The target is a phosphotransferase system IIA component from Lactobacillaceae: MFKLFGKKTPIESFVAPVTGQLIPLTNVDDEVFSQKIMGEGFGVRPSEDEIHSPVSGVVKSIFPTKHAVGITTENGLEVLVHMGLDTVELEGVPFSELVEEGDKIKADQPLMQMDLKKVEEMGKQTTVVVVITNSDKLQDTPIITMQTITHGDSVGQFNLHK

The starting binder is a nanobody, numbered sequentially along its chain: QVKLEESGGGSVQTGGSLRLTCAASGRTISNYAMGWFRQAPGKEREFVSGINASDGRTGYADSVKGRFTISRDNAKNTVDLQMNSLKPEDTAIYYCAALNPAYYFSGSPLGNYWGQGTQVTVSS

Predicted starting complex, target first:
């Protein structure tokens, strides 16, 4: 059987953005995320302040309040790292950026400092949510089970359509 | 800018049905996750239903599962909420939203678009 051009199923490998408890997206305490309305992904309940990139790519956006960073991968996935729940309301206070828009970054590169104690003092949950906003590009996603994880540890591979 | 207008609200007795429509203008909503939210007097705005932009996946709050159905029509630039088997506790102002995943949590107008709301009243 002849194929005119070789095709590989593209794979994006994701790592934990922060040390803590890895949870399935369905366990995030927010129905829009947990019902995957924003896309496929996962969460981490953090035990450390430094947030790292879950993927290699280019920093597409740092939101004005710094609670979220958008990353575009080489294969065209649009990844959002959302730090905490409802943390846009904190107006940037707990966040210090470690990258700039346009930066080329590698998986596990430091991305943001999130002052966990300050977030909690201001009445918000610290859960870090990673979602792929263009999930129609995904063929397969890893099974995520609740476990302790260290930043940079593999979360799994997200297989893309052609 | 996206402008959202809800219609189809009104009064109905327990067990009745209503269909809400959210019509968008200015831009197509095909790239937005869309949601219906509601707010009863003295309560915080709560999620009712949502539909993903990319794969069309739908989700529902537990209190409405099996009774409400969300759908979108990108050609008409609309999102609908069919509400069946209505109960008095469904009484609220219902809001349509075009959601930015980074801003949806706050109710902030930054990056999200909200309609003005439509009243639904369910009498005993």
């Amino acid at each position: 059987m002849f194929k005119l051009f070789g095709k590989k199923t593209p794979i994006e490998s994701f790592v934990a953005p922060v040390t803590g408890q890895l949870i399935p997206l369905t366990n995030v305490d927010d129905e829009v995320f947990s019902q995957k309305i924003m896309g496929e992904g996962f969460g981490v309940r953090p035990s450390e302040d430094e947030i790292h990139s879950p993927v290699s790519g280019v920093v597409k956006s740092i939101f004005p309040t710094k609670h979220a960073v958008g990353i575009t991968t080489e294969n065209g996935l649009e990844v959002l790292v959302h730090m905490g729940l409802d943390t846009v309301e904190l107006e940037g206070v707990p966040f210090s950026e470690l990258v700039e828009e346009g930066d080329k970054i590698k998986a596990d590169q430091p991305l943001m400092q999130m002052d966990l104690k300050k977030v909690e003092e201001m009445g918000k949950q610290t859960t870090v949510v990673v979602v792929i906003t263009n999930s129609d590009k995904l063929q397969d996603t890893p099974i995520i089970t609740m476990q302790t994880i260290t930043h940079g540890d593999s979360v799994g591979q997200f297989n893309l359509h052609k | 800018q996206v402008k959202l207008e809800e219609s189809g609200g009104g009064s109905v007795q327990t067990g009745g049905s209503l269909r809400l429509t959210c019509a968008a203008s200015g831009r197509t909503i095909s790239n937005y996750a869309m949601g219906w939210f509601r707010q009863a007097p003295g309560k915080e705005r709560e999620f009712v239903s949502g539909i993903n932009a990319s794969d069309g996946r739908t989700g529902y709050a537990d209190s409405v599962k099996g009774r409400f159905t969300i759908s979108r029509d990108n050609a008409k630039n609309t999102v609908d909420l069919q509400m069946n088997s209505l109960k008095p506790e469904d009484t609220a102002i219902y809001y349509c939203a075009a959601l930015n995943p980074a801003y949806y949590f706050s109710g902030s107008p930054l990056g999200n678009y909200w309609g003005q709301g439509t009243q639904v009243t369910v009498s005993s």

The site centres on a hydrophobic patch formed by the target's Val32, Ile37, Met38 and Phe63, bordered by its polar Gln35, Lys36 and Asn134 to Asp136. The binder's CDR3 covers much of the patch, CDR2 meets Ile37 and the polar rim, and framework residues Phe47 and Tyr60 rest against a target helix. All structures and changes in binding here are predictions rather than measurements. Each variant is built from and compared with the baseline, the best design so far.

## Variant 1: positions 59 and 104

Gly59Thr with Tyr104Asn is predicted to weaken binding greatly. In CDR2, Thr59 packs against target Gln35, which glycine only grazed. In CDR3, however, the ring of Tyr104 covered target Asp30, Val32 and Met38, and the small, polar asparagine finds no steady partner. The pose shifts, possibly because that hydrophobic cover is gone.

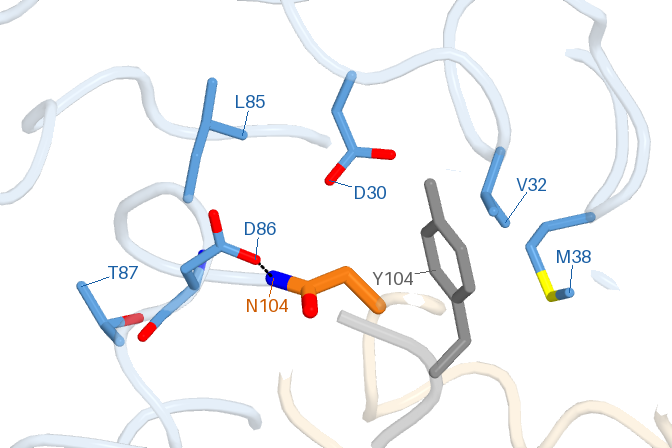
Tyr104Asn near target Asp30, Val32 and Met38, with the old side chain gray, the new one orange and target residues blue. Each close-up shows one of several predicted models, with close polar atoms joined by dashes; the description keeps to bonds found in a majority of the models.

## Variant 2: positions 54, 57 and 99

Variant Ser54Gly/Arg57Tyr/Leu99Trp behaves in the model as a compromised binder. In CDR2, glycine forfeits Ser54's hydrogen bonds to target Ser135 and Asp136, while Tyr57 still leans on target Lys36 but cannot reproduce arginine's salt bridge with Glu40. In CDR3, Trp99 loses leucine's contact with target Met38. Any of these losses could contribute.

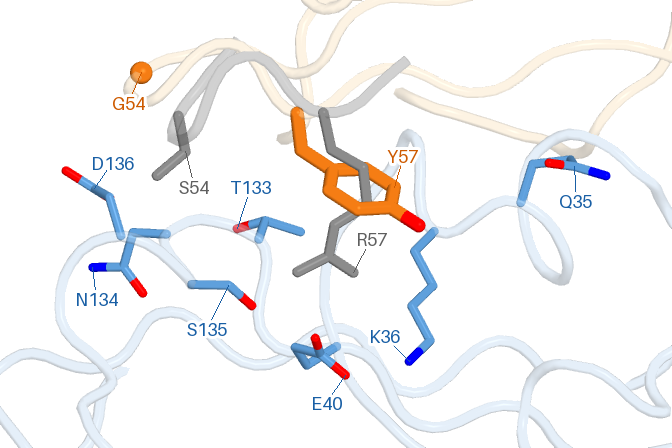
Arg57Tyr and Ser54Gly with target Lys36, Glu40 and Asn134 to Asp136.

## Variant 3: positions 52 and 104

The Asn52Glu/Tyr104Asn form is predicted to grip the target less tightly. In CDR2, Glu52 still touches target Ile37 but loses asparagine's hydrogen bond to its backbone; a carboxylate, unlike an amide, has no hydrogen to donate. Asn104 again leaves the hydrophobic patch, this time touching target Asp86.

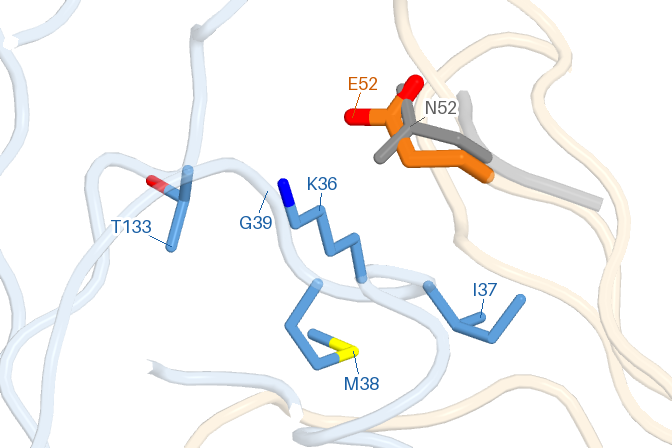
Asn52Glu beside target Lys36, Ile37 and Met38.

## Variant 4: positions 54, 99 and 102

Under Ser54Leu, Leu99Gly and Ala102Gly, the predicted interaction is strongly disfavoured. No reliable pose emerges, so only the old contacts offer clues. Leucine lacks Ser54's hydrogen-bonding hydroxyl, and the glycines remove CDR3 side chains that packed against target Met38, Phe63 and Leu80.

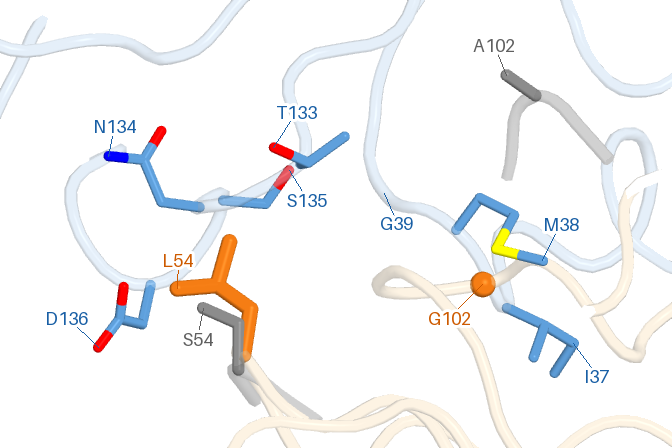
Ser54Leu and Ala102Gly laid onto the baseline pose, with target Ile37, Met38 and Thr133 to Asp136.

## Variant 5: positions 106 and 110

Ser106Asp with Leu110Pro improves predicted binding. Both lie in CDR3. Ser106 only brushed target Asp86, and Asp106 makes no steady contact. Pro110 packs on target Phe63, where leucine had no stable partner; proline sits well against aromatic rings and may also stiffen the loop. The pose shifts, and Ala33 of CDR1 reaches target Ile37. The replacements' separate effects are unknown, and both enter the baseline.

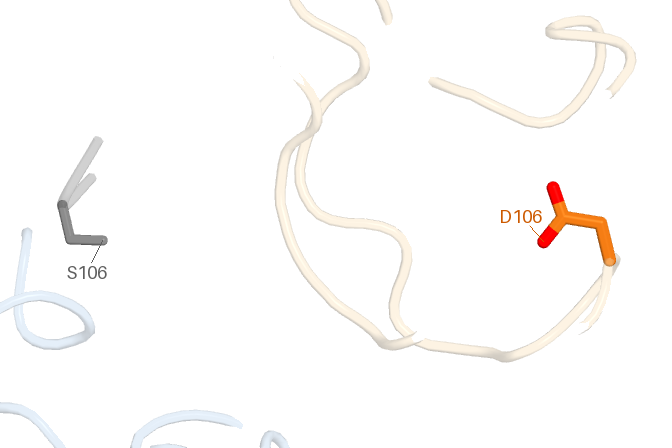
Ser106Asp, with the old binder laid onto the new pose and no target residue close enough to draw.

## Variant 6: positions 54, 110 and 111

Variant Ser54Ala/Pro110Thr/Gly111Thr is modelled as a poorer binder. Ala54 touches target Asp136 but loses serine's hydrogen bond to the backbone of Ser135. Thr110 contacts target Phe63 and Pro64, while Thr111 lacks even glycine's faint touch on Phe63. The missing hydroxyl at 54 or an altered CDR3 shape could be responsible.

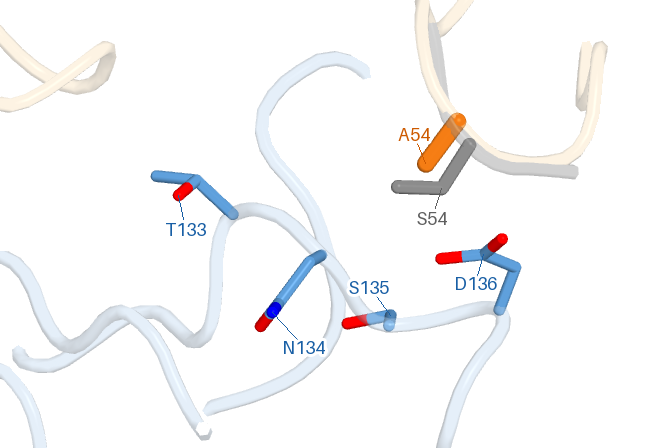
Ser54Ala beside target Thr133 to Asp136.

## Variant 7: positions 52 and 110

The Asn52Trp/Pro110Gln form is expected to hold the target far less tightly. The model cannot place it with confidence. Tryptophan may be too bulky where asparagine bonded to the backbone of target Ile37, and glutamine replaces the proline ring that lay on target Phe63.

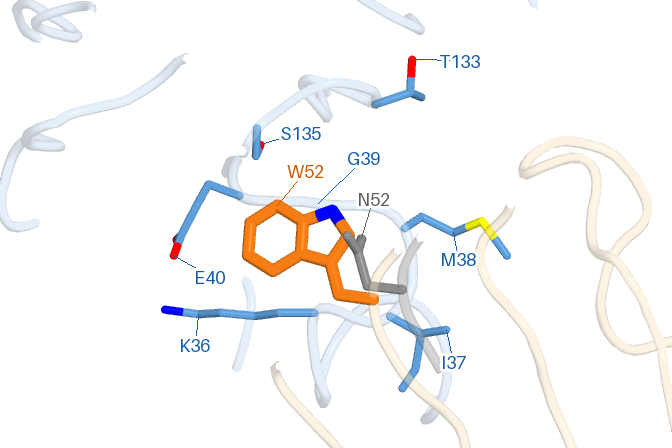
Asn52Trp with target Lys36 to Glu40.

## Variant 8: positions 33, 54 and 103

With Ala33Leu, Ser54Gly and Tyr103Leu, the computed interaction is heavily disfavoured. Leu33 adds target Met38 to alanine's contact with Ile37, but Gly54 loses its hold on the polar rim. In the baseline, Tyr103 of CDR3 hydrogen-bonds to the backbone of target Ile71 and Val79. Leucine keeps some nearby packing without those bonds, so lost polar contacts may outweigh the added hydrophobic one.

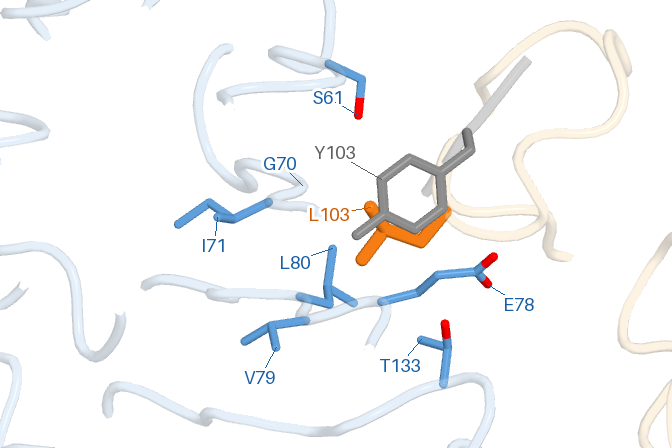
Tyr103Leu among target Gly70, Ile71, Glu78, Val79 and Thr133.

## Variant 9: positions 52, 99 and 100

Together, Asn52Leu, Leu99Val and Asn100Ser sharply weaken predicted binding. No dependable pose is found. Leucine resembles Asn52 in size but has no polar group for the backbone of target Ile37. The other replacements shorten CDR3 side chains that rested on target Val32 and Met38.

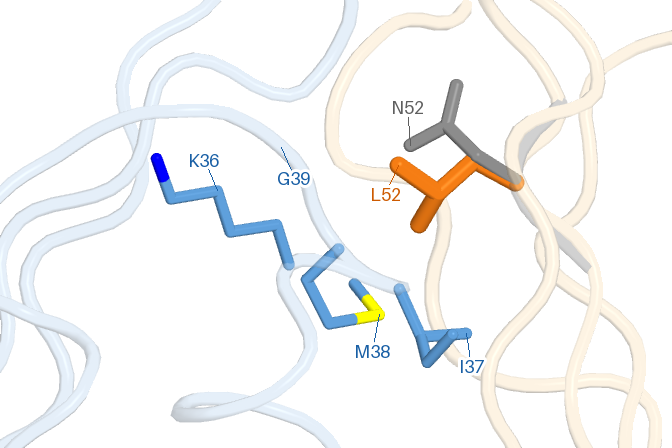
Asn52Leu laid onto the baseline pose, beside target Lys36 to Gly39.

## Variant 10: positions 50, 100 and 103

Variant Gly50Ala/Asn100Val/Tyr103Leu behaves as a weaker binder in the prediction. In CDR2, Ala50 firms up glycine's slight contact with target Ile37, but the binder's Ala33 loses its own. Val100 only skims target Met38, on which asparagine packed. Leu103 again lacks tyrosine's backbone bonds, and Ser54 loses its bond to target Ser135.

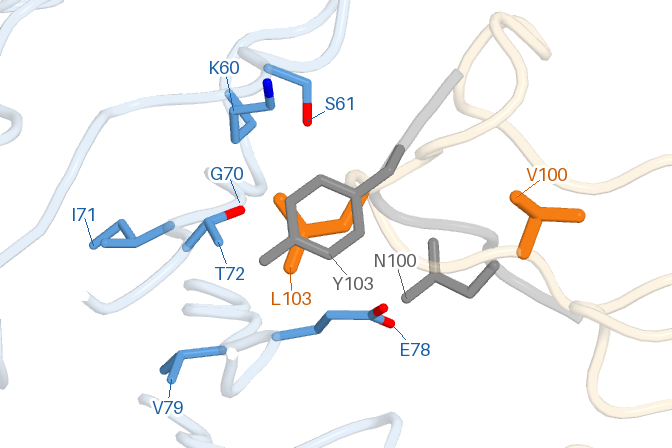
Tyr103Leu and Asn100Val with target Lys60, Gly70, Ile71, Glu78 and Val79.

## Variant 11: positions 52, 57 and 103

The Asn52Ser/Arg57His/Tyr103Ser form is predicted to grip about as tightly as the baseline, which stays in place. Ser52 merely grazes target Ile37, and Ser103 gives up tyrosine's packing and bonds. His57 trades the salt bridge for a hydrogen bond to the backbone of target Gln35, and takes a positive charge away from target Lys36. That may compensate, though the contacts do not fully explain why so much is lost at so little cost.

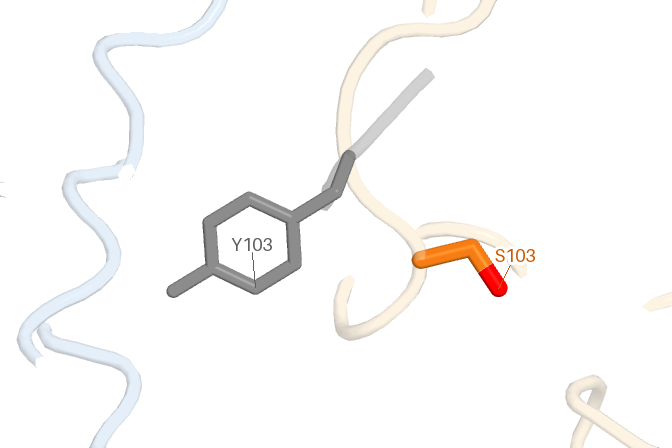
Tyr103Ser, with the old binder laid onto the new pose and no target residue near enough to show.

## Variant 12: positions 57, 99 and 100

Under Arg57His, Leu99Phe and Asn100Phe, the modelled interaction is favoured. His57 again bonds to the backbone of target Gln35 and packs on Lys36 without arginine's like charge. Phe99 spans target Val32 and Met38, where the baseline's leucine reached only Val32. Phe100 leaves target Met38 and just brushes Phe63. Nearby, the binder's Pro101 and Tyr103 gain hydrogen bonds to target Ser61 and Glu101, respectively. No single replacement can take the credit, and all three join the baseline.

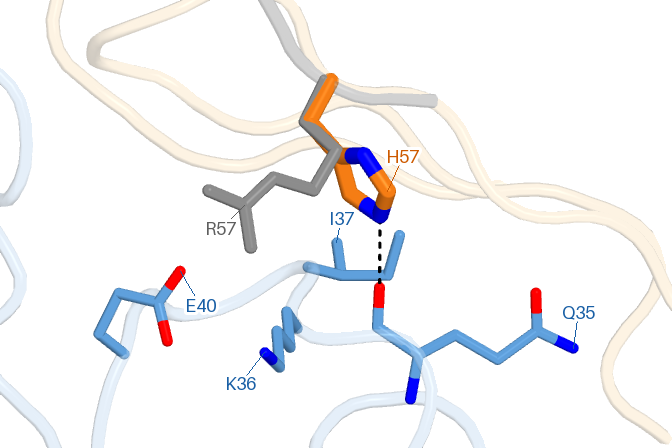
Arg57His with target Gln35, Lys36, Ile37 and Glu40.

## Variant 13: positions 52, 109 and 111

Combining Asn52Ile, Pro109Thr and Gly111Pro is predicted to weaken binding severely. The pose is too uncertain to read. Isoleucine cannot supply Asn52's side-chain hydrogen bond, threonine displaces a proline that packed on target Pro64, and proline at 111 may force a backbone shape that CDR3 cannot accommodate.

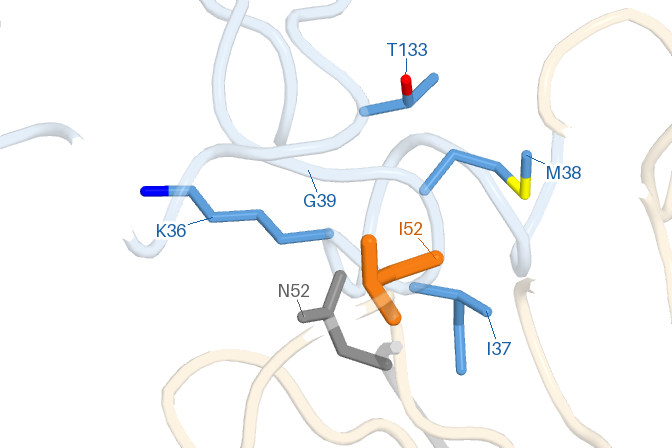
Asn52Ile near target Ile37, Met38 and Thr133.

## Variant 14: positions 51, 54 and 57

Variant Ile51Tyr/Ser54Tyr/His57Glu is modelled as a badly compromised binder. These CDR2 replacements leave no trustworthy pose. Ile51 hardly touched the target, but Ser54 bonded to the backbone of target Thr133 and Ser135, where tyrosine is probably too large. Glu57 might attract target Lys36, yet it removes the histidine that bonded to Gln35.

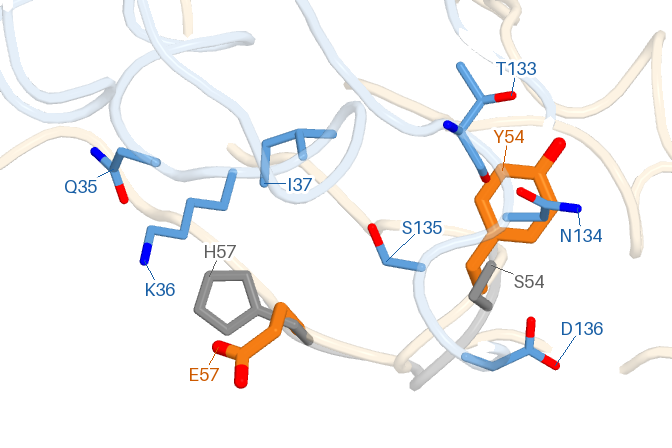
Ser54Tyr and His57Glu laid onto the baseline pose, with target Gln35 to Ile37 and Thr133 to Asp136.

## Variant 15: positions 99 and 101

The Phe99Met/Pro101Phe form has a looser predicted grip on the target. Met99 keeps target Met38 but loses Val32. Phe101 adds packing on target Met38 and Leu80, yet proline's backbone bond to target Ser61 disappears, as does Tyr103's bond to target Glu101. The extra bulk may disturb the loop's fit.

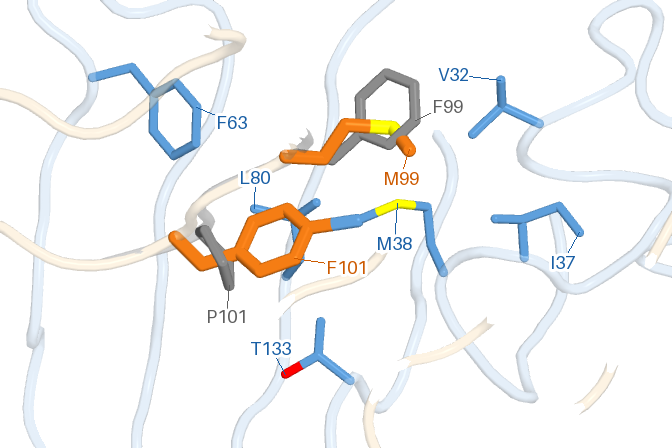
Pro101Phe and Phe99Met among target Val32, Met38, Phe63, Leu80 and Thr133.

## Variant 16: positions 51 and 103

With Ile51Phe and Tyr103Asn, the interaction is expected to be disfavoured. Phe51, like isoleucine, scarcely meets target Ile37. Asn103 seems too short to keep tyrosine's packing on target Ser61 and its bond to Glu101, and the binder's Pro109 loses contact with target Pro64.

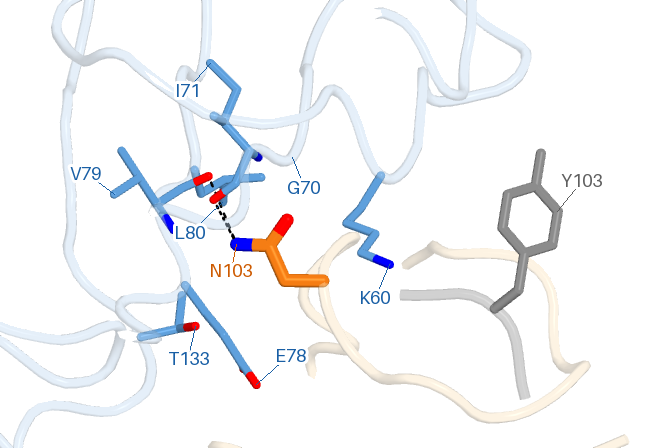
Tyr103Asn, with the old binder laid onto the new pose, near target Lys60, Gly70, Ile71 and Glu78.

## The final design

The best design is variant 12, which carries Arg57His, Leu99Phe, Asn100Phe, Ser106Asp and Leu110Pro. It is predicted to bind far better than the start, with a confidently modelled interface.

Final sequence: QVKLEESGGGSVQTGGSLRLTCAASGRTISNYAMGWFRQAPGKEREFVSGINASDGHTGYADSVKGRFTISRDNAKNTVDLQMNSLKPEDTAIYYCAAFFPAYYFDGSPPGNYWGQGTQVTVSS

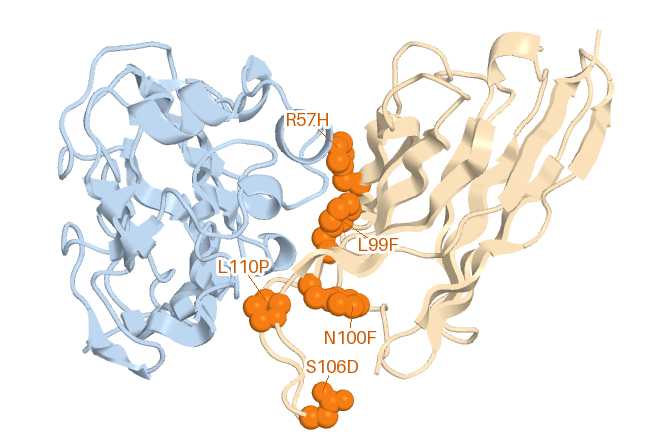
The final complex, with the target pale blue, the binder pale orange and side chains that differ from the start as orange spheres.

## What this target wants

The predictions favour compact, polar CDR2 side chains that bond to the target's backbone: Asn52 at Ile37, Ser54 at Thr133 and Ser135, and His57 at Gln35. Serine at 52 is tolerated in one combination, whereas every variant replacing Ser54 fares worse.

Over the hydrophobic patch, they favour rings: the binder's Phe47 and Phe99 at target Val32, with Phe99 also covering Met38, and the binder's Pro109 and Pro110 at target Pro64 and Phe63. The binder's Pro101 and Tyr103 add hydrogen bonds to target Ser61 and Glu101, although one variant gives up that tyrosine without a clear penalty.

The predictions argue against large hydrophobic residues at binder positions 52 and 54, leucine or asparagine at 103, asparagine at 104 in the starting pose, and removing the CDR3 prolines. Since every variant combines replacements, these preferences remain inferences.